Side-chain changes in a nanobody directed at an MPN domain protein

A surface that mixes exposed hydrocarbon with charged and polar groups poses a chemical problem: a binder must cover the oily parts without leaving buried polar atoms unpaired. The site considered here, on an MPN domain-containing protein from Pseudomonadota, is such a surface, and the binder is a 118-residue nanobody. All structures and binding effects described are estimates from structure prediction, and none has been measured.

Target sequence: MNKSTRAAIERHALAEYPRECCGLVIREGRKEVYVPCRNTASTPSEHFRLAPEDFAAVEDLGQVLAVVHSHPDHPAAPSEADRVSCEASGLPWHILEVRKGDDEQVRPGDLVSFTPEGYQAH

Starting nanobody: QVQLVQSGGGLVQAGGSLRLSCAASVRIDSISEMGWYRQAPGKQRELVADIDSDGSTNYADSGKGRFTISRDNAKNTVYLQMNRLKPEDTAVYYCHASLGPHGVQQAWGQGTQVTVSS

Folding the sequences together gives this model.
């Protein structure tokens, strides 16, 4: 993940707080970029769902390299649901913690990256 | 891998009706959500209607009251009935299926043109 991609993820996560942000890292031509997507989960402070039309629009721009979402005010460790969906996606996932400090400022925290386990070669 | 095959569509005069069909390669009662999206030239794909595995439906304002989504589990098929069609309904219509909660495992149909002439 390059520096501009990381910065774009952090900006999106901060802008969406206290909702989970979500989006996709793509290869557009020769460059890697982060594309924000809408979170359409019914409880977006605790869950995320990429809007299907946003995913489709992003796929028209370039090759999807990774799935990204944020964890507002809790650790970046993946839930069981995250791990299951990551396996099903066949893509690497990144989770960014964002946390409101005692000074009321929201800051990015840890970034955790994980990949599908096993092969899907068929 | 879920495959979605669409049929229906075509050219119709304003005020007319069309029914779009979408057949799935797996049992549709195992699919979390199925729906219809449309894309007019120069615009992003937009939701038209969706239906979940419990039969709950959701409609975009553009077709509310004119469009009905339904499903037939025995035929593994989802339908969009479009009545009182308007020229602004002209678009490519896509069937969509979502298999999980995060929107990362999904399938799209091939698209079908709907053209509404005045």
């Amino acid at each position: 993940m390059n520096k501009s991609t990381r910065a774009a993820i952090e900006r999106h996560a901060l802008a969406e707080y206290p909702r989970e942000c979500c989006g996709l890292v793509i290869r557009e031509g020769r460059k890697e970029v982060y594309v924000p997507c809408r979170n359409t989960a019914s409880t977006p402070s605790e869950h995320f769902r990429l809007a299907p039309e946003d995913f489709a629009a992003v796929e028209d721009l370039g090759q999807v390299l990774a799935v990204v979402h944020s964890h507002p005010d809790h650790p970046a460790a993946p839930s069981e649901a995250d791990r299951v969906s990551c396996e099903a996606s066949g893509l690497p996932w990144h989770i960014l913690e964002v946390r409101k400090g005692d000074d009321e400022q929201v800051r990015p925290g840890d970034l955790v990256s994980f990949t599908p386990e096993g092969y899907q070669a068929h | 891998q879920v495959q979605l095959v669409q049929s229906g569509g075509g050219l119709v005069q304003a005020g007319g009706s069309l029914r779009l069909s979408c057949a799935a390669s797996v049992r549709i009662d195992s699919i979390s959500e199925m729906g219809w999206y449309r894309q007019a030239p120069g615009k992003q794909r937009e939701l038209v209607a969706d239906i979940d595995s419990d039969g709950s439906t959701n409609y975009a304002d553009s077709g509310k009251g004119r469009f009905t989504i339904s499903r037939d589990n025995a035929k593994n098929t989802v339908y969009l009935q479009m009545n009182r069609l308007k020229p602004e309904d002209t678009a490519v219509y896509y069937c969509h299926a979502s298999l999980g909660p995060h929107g990362v495992q999904q399938a799209w149909g091939q698209g079908t043109q709907v053209t509404v002439s005045s």

Numbering runs sequentially along each chain and follows no antibody scheme. Initially, the nanobody's CDR3 lays H102 against target F48, A81, S85 and W93, with hydrogen bonds to S85 and the L50 backbone, while its V104 touches target V67, S85, S89 and W93. Binder Y37, H96, Q106 and W108 gather around target P52, and E33 in CDR1 forms a salt bridge with target R49. Each mutant alters the nanobody and is compared with the baseline, the best design so far.

The mutant carrying H96->M and Q105->N, both in CDR3, scores above the starting design. Methionine keeps histidine's contact with target P52. Whereas Q105 only grazes target A88, N105 rests against A88 and S89 and hydrogen-bonds to the backbone of S85 and S89, suggesting that the shorter amide suits this helix. Binder V104 also shifts from those serines toward target L50 and F55. Neither change can be credited alone, and both enter the baseline.

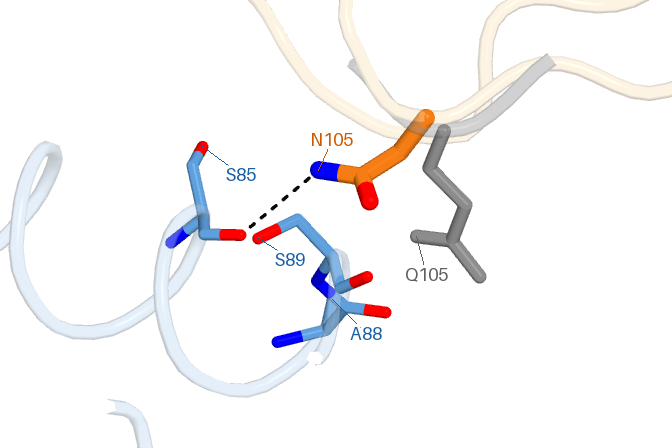
Q105->N beside target S85, A88 and S89, with the old side chain gray, the new one orange and target residues blue. In every panel, a dashed line is a polar contact in that particular model; the description keeps to bonds found in a majority of the models.

With D54->G in CDR2 and G103->T in CDR3, the nanobody underperforms in silico. Position 54 makes no lasting contact either way. Glycine 103 only brushes the target, whereas threonine contacts R49 and P52 and bonds to the L50 backbone. Binder D50 also pairs with target R49, but N105 trades its bonds to target S85 and S89 for one to A88, which may offset these gains.

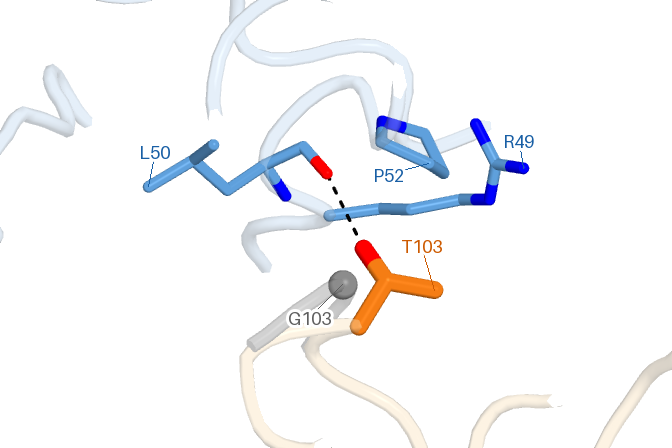
G103->T with target R49, L50 and P52.

Combining G103->F and N105->Y gives what is expected to be a much weaker binder. Phenylalanine leans on target R49, and tyrosine still covers A88 and S89 but lacks asparagine's backbone bonds. Binder H102 also loses its bond to target S85. Aromatic bulk seems a poor substitute for these polar contacts.

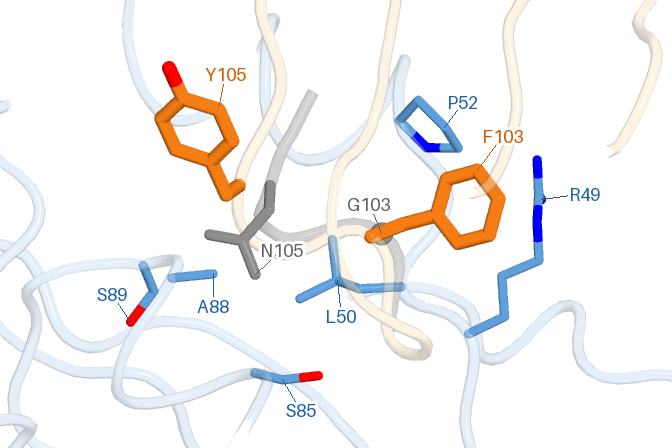
N105->Y and G103->F near target R49, P52, S85 and S89.

The CDR3 pair P101->Y and G103->E scores far below the baseline. Tyrosine reaches target A81, where proline had only glancing contacts, and glutamate forms a salt bridge with R49. However, H102 no longer bonds to target S85. Replacing a rigid proline and a flexible glycine together may disturb the loop between them.

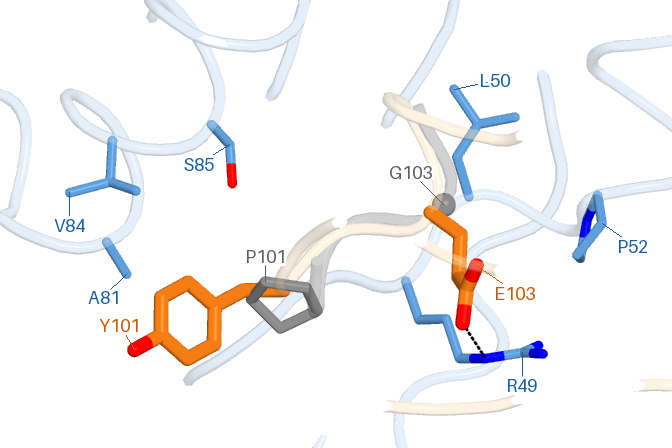
G103->E and P101->Y with target R49, P52, A81 and S85.

G103->M with Q106->A likewise underperforms by a wide margin in silico. Methionine settles against target R49 and P52, while alanine gives up glutamine's light touch on P52 and F55. N105, although unchanged, loses its bonds to the target backbone, which suggests that the disturbance spreads along CDR3.

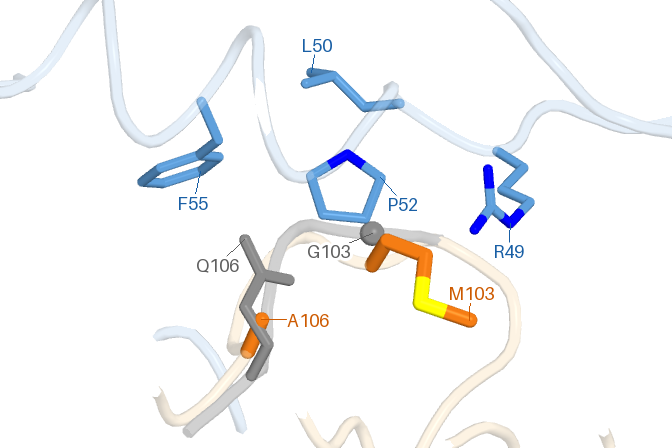
G103->M and Q106->A beside target R49, L50, P52 and F55.

A mutant bearing E33->I and G103->R is expected to bind far more weakly. Isoleucine cannot maintain the salt bridge to target R49, and the new arginine brings a positive charge close to that same residue. Attraction probably gives way to repulsion, and N105's backbone bonds disappear as well.

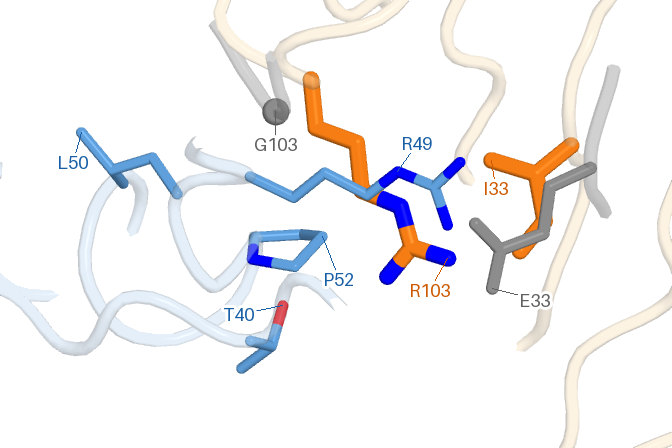
G103->R and E33->I near target T40, R49 and P52.

Introducing V104->Y and N105->S yields a score far below the baseline. Valine sits among the target's hydrophobic L50, F55, V67 and W93. Tyrosine retains only W93 from this group and lies along S85, A88 and S89, bonding to the S85 backbone, while serine 105 makes no stable contact. The ring may be too large for valine's place.

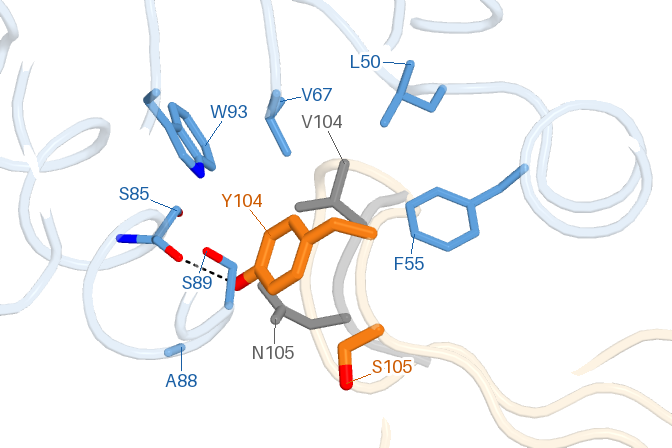
V104->Y and N105->S among target L50, F55, V67, S85 and W93.

E33->Y together with G103->W strongly underperforms in silico. Tyrosine gives up the salt bridge to target R49 and merely skims P52. Tryptophan covers R49 and P52, but neighboring V104 withdraws from target F55 and V67, so the added contact apparently comes at the expense of existing packing.

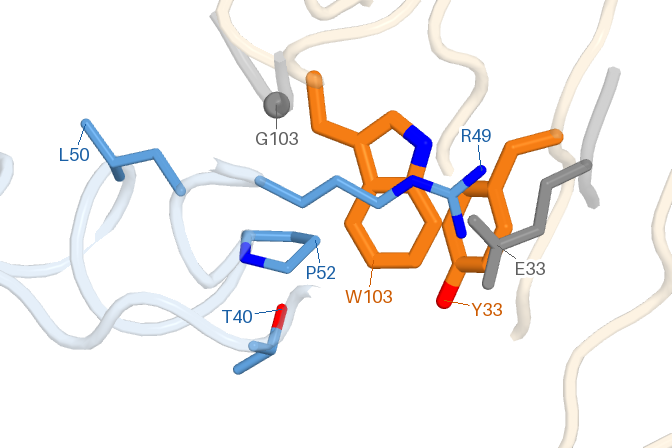
G103->W and E33->Y with target T40, R49 and P52.

The changes G103->S and N105->L produce an expected binder much weaker than the baseline. Serine touches the target as lightly as glycine does. Leucine is close to asparagine in size and still meets target A88, but its side chain cannot hydrogen-bond. V104 also leaves target L50 and F55, so polar and hydrophobic losses may both contribute.

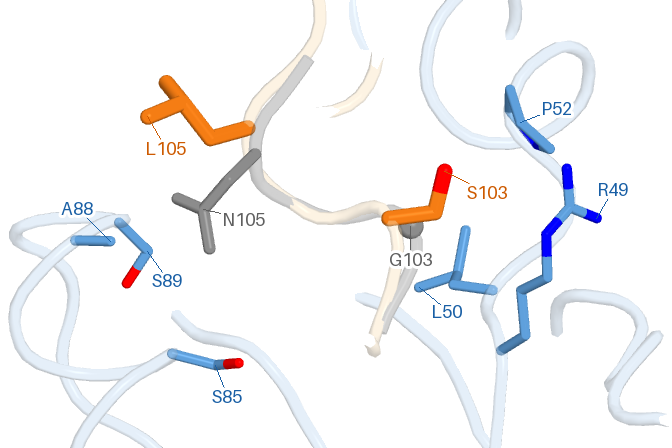
N105->L and G103->S near target R49, P52, S85 and A88.

Pairing G103->W with N105->M also scores far below the baseline. Tryptophan rests on target R49, but methionine retains none of asparagine's hold on the target helix. H102 loses its bond to target S85 and V104 loses F55, consistent with a loop that seats poorly.

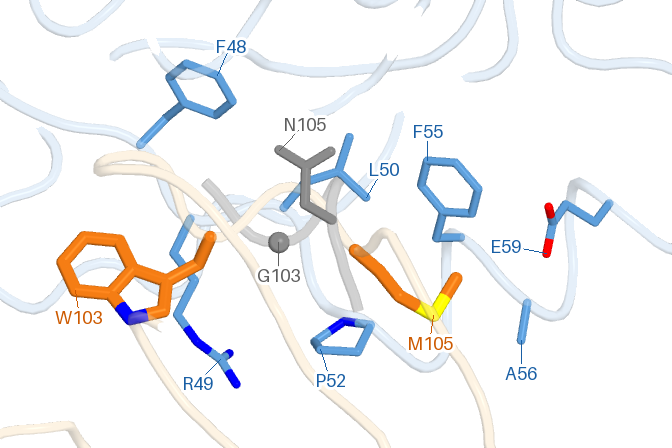
N105->M and G103->W with target F48, R49, P52 and F55.

In silico, the H102->L and N105->T mutant underperforms substantially. Leucine preserves the contacts with target F48, S85 and W93 and the main-chain bond to L50, but loses A81 and the hydrogen bond to S85. Threonine scarcely reaches target A88 and S89. Hydrophobic contact alone appears insufficient to hold this side of the loop.

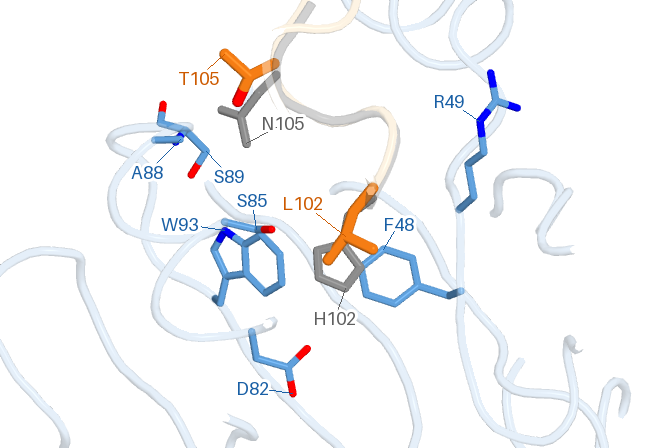
H102->L and N105->T beside target F48, S85, S89 and W93.

H102->R with G103->S is expected to be a weaker binder. Arginine gains a salt bridge to target D82 and keeps F48 and the L50 backbone bond, but abandons A81, S85 and W93. Serine here hydrogen-bonds to target R49. Meanwhile V104 loses target L50, F55 and V67, a cost the new polar pairs seemingly fail to repay.

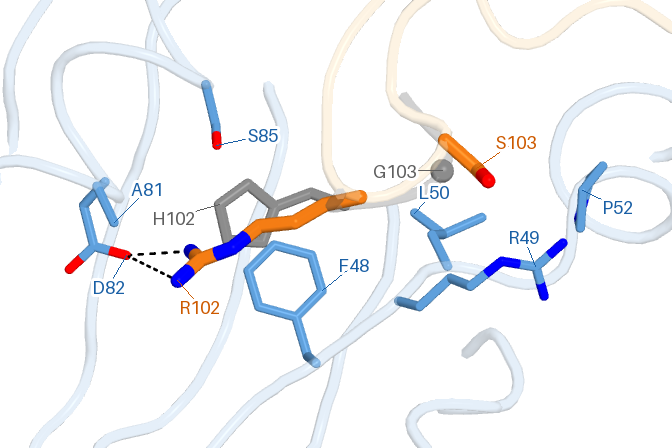
H102->R and G103->S near target F48, R49, D82 and S85.

With S32->Y in CDR1 and G103->E, the score falls far below the baseline. Neither residue at position 32 engages the target steadily. Glutamate again pairs with target R49, while N105 loses its backbone bonds. This hints that a side chain at 103 distorts the loop even when its charge is complementary, although an indirect effect of Y32 remains possible.

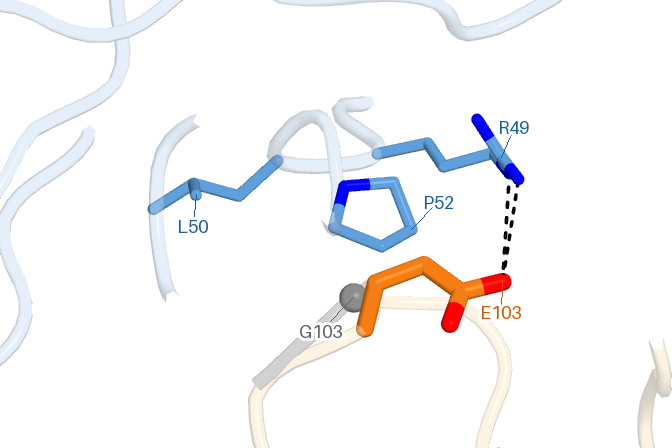
G103->E with target R49, L50 and P52.

I28->S in CDR1 combined with S98->A in CDR3 outperforms the baseline in silico. Neither position holds a steady target contact before or after, so direct contacts do not explain the result. Binder D50 in CDR2 gains a salt bridge to target R49 while the existing interface is preserved, perhaps through a subtle adjustment of the loops. Both changes join the baseline.

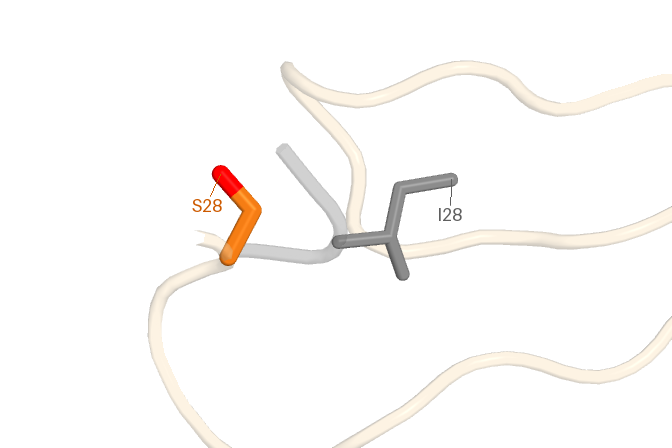
I28->S, with no target residue near enough to be drawn.

The conservative changes E33->D and V104->L score below this updated baseline. Aspartate keeps the salt bridge to target R49. Leucine retains target F55, V67 and W93 but loses L50, while H102 loses packing against A81 and S85, and N105 its bond to S85. The longer hydrophobic side chain may displace its neighbors, though the shorter acid could also contribute.

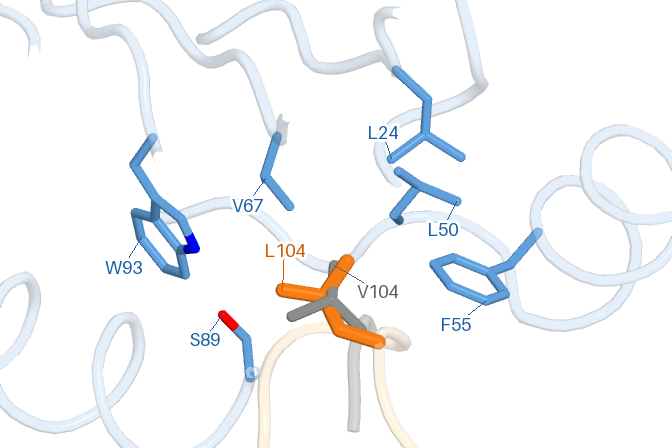
V104->L among target L50, F55, V67 and W93.

For G103->Y with N105->H, a much weaker binder is expected. Tyrosine lies against target R49 and P52. Histidine keeps contact with target A88 and S89 but bonds to the backbone at A88 instead of S85 and S89, and V104 loses target F55. Hydrogen-bonding ability alone apparently does not reproduce asparagine's fit.

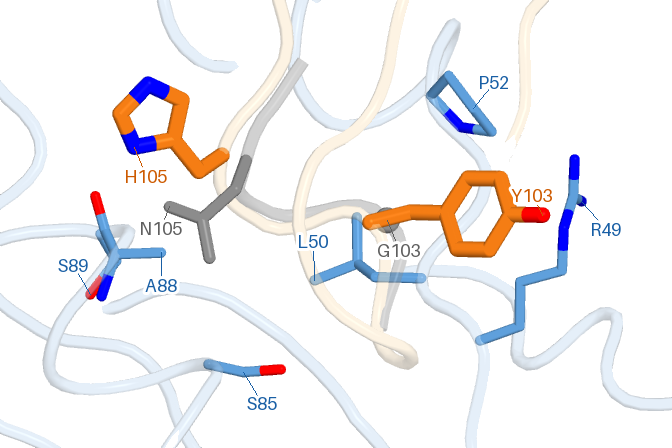
N105->H and G103->Y near target R49, P52, A88 and S89.

The best design overall carries I28->S, H96->M, S98->A and Q105->N. It scores far above the starting nanobody, and its interface is predicted with confidence.

Final nanobody: QVQLVQSGGGLVQAGGSLRLSCAASVRSDSISEMGWYRQAPGKQRELVADIDSDGSTNYADSGKGRFTISRDNAKNTVYLQMNRLKPEDTAVYYCMAALGPHGVNQAWGQGTQVTVSS

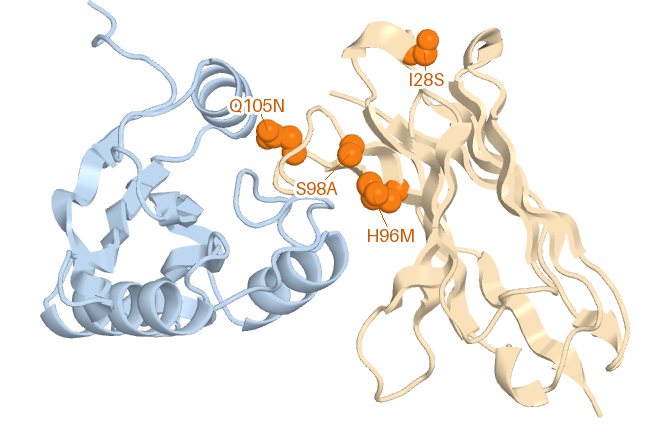
The whole final complex, with the target pale blue, the nanobody pale orange and side chains that differ from the start as orange spheres.

Because the changes come in pairs, the preferences of individual positions are inferences. The predictions favor a CDR3 with histidine at 102, combining ring packing with a hydrogen bond to target S85; a compact valine at 104 against target L50, F55, V67 and W93; and asparagine at 105, bonding to the backbone of target S85 and S89. They also favor acidic binder residues at 33 and 50 facing target R49, with binder Y37, M96, Q106 and W108 packed around target P52.

Position 103 appears best left as glycine, possibly because the loop needs its small size or backbone freedom: every mutant that replaces it scores lower, even with added contacts. The predictions also disfavor larger side chains at 104, nonpolar or aromatic replacements at 105, positive charge beside target R49, and new contacts gained by unseating H102, V104 or N105.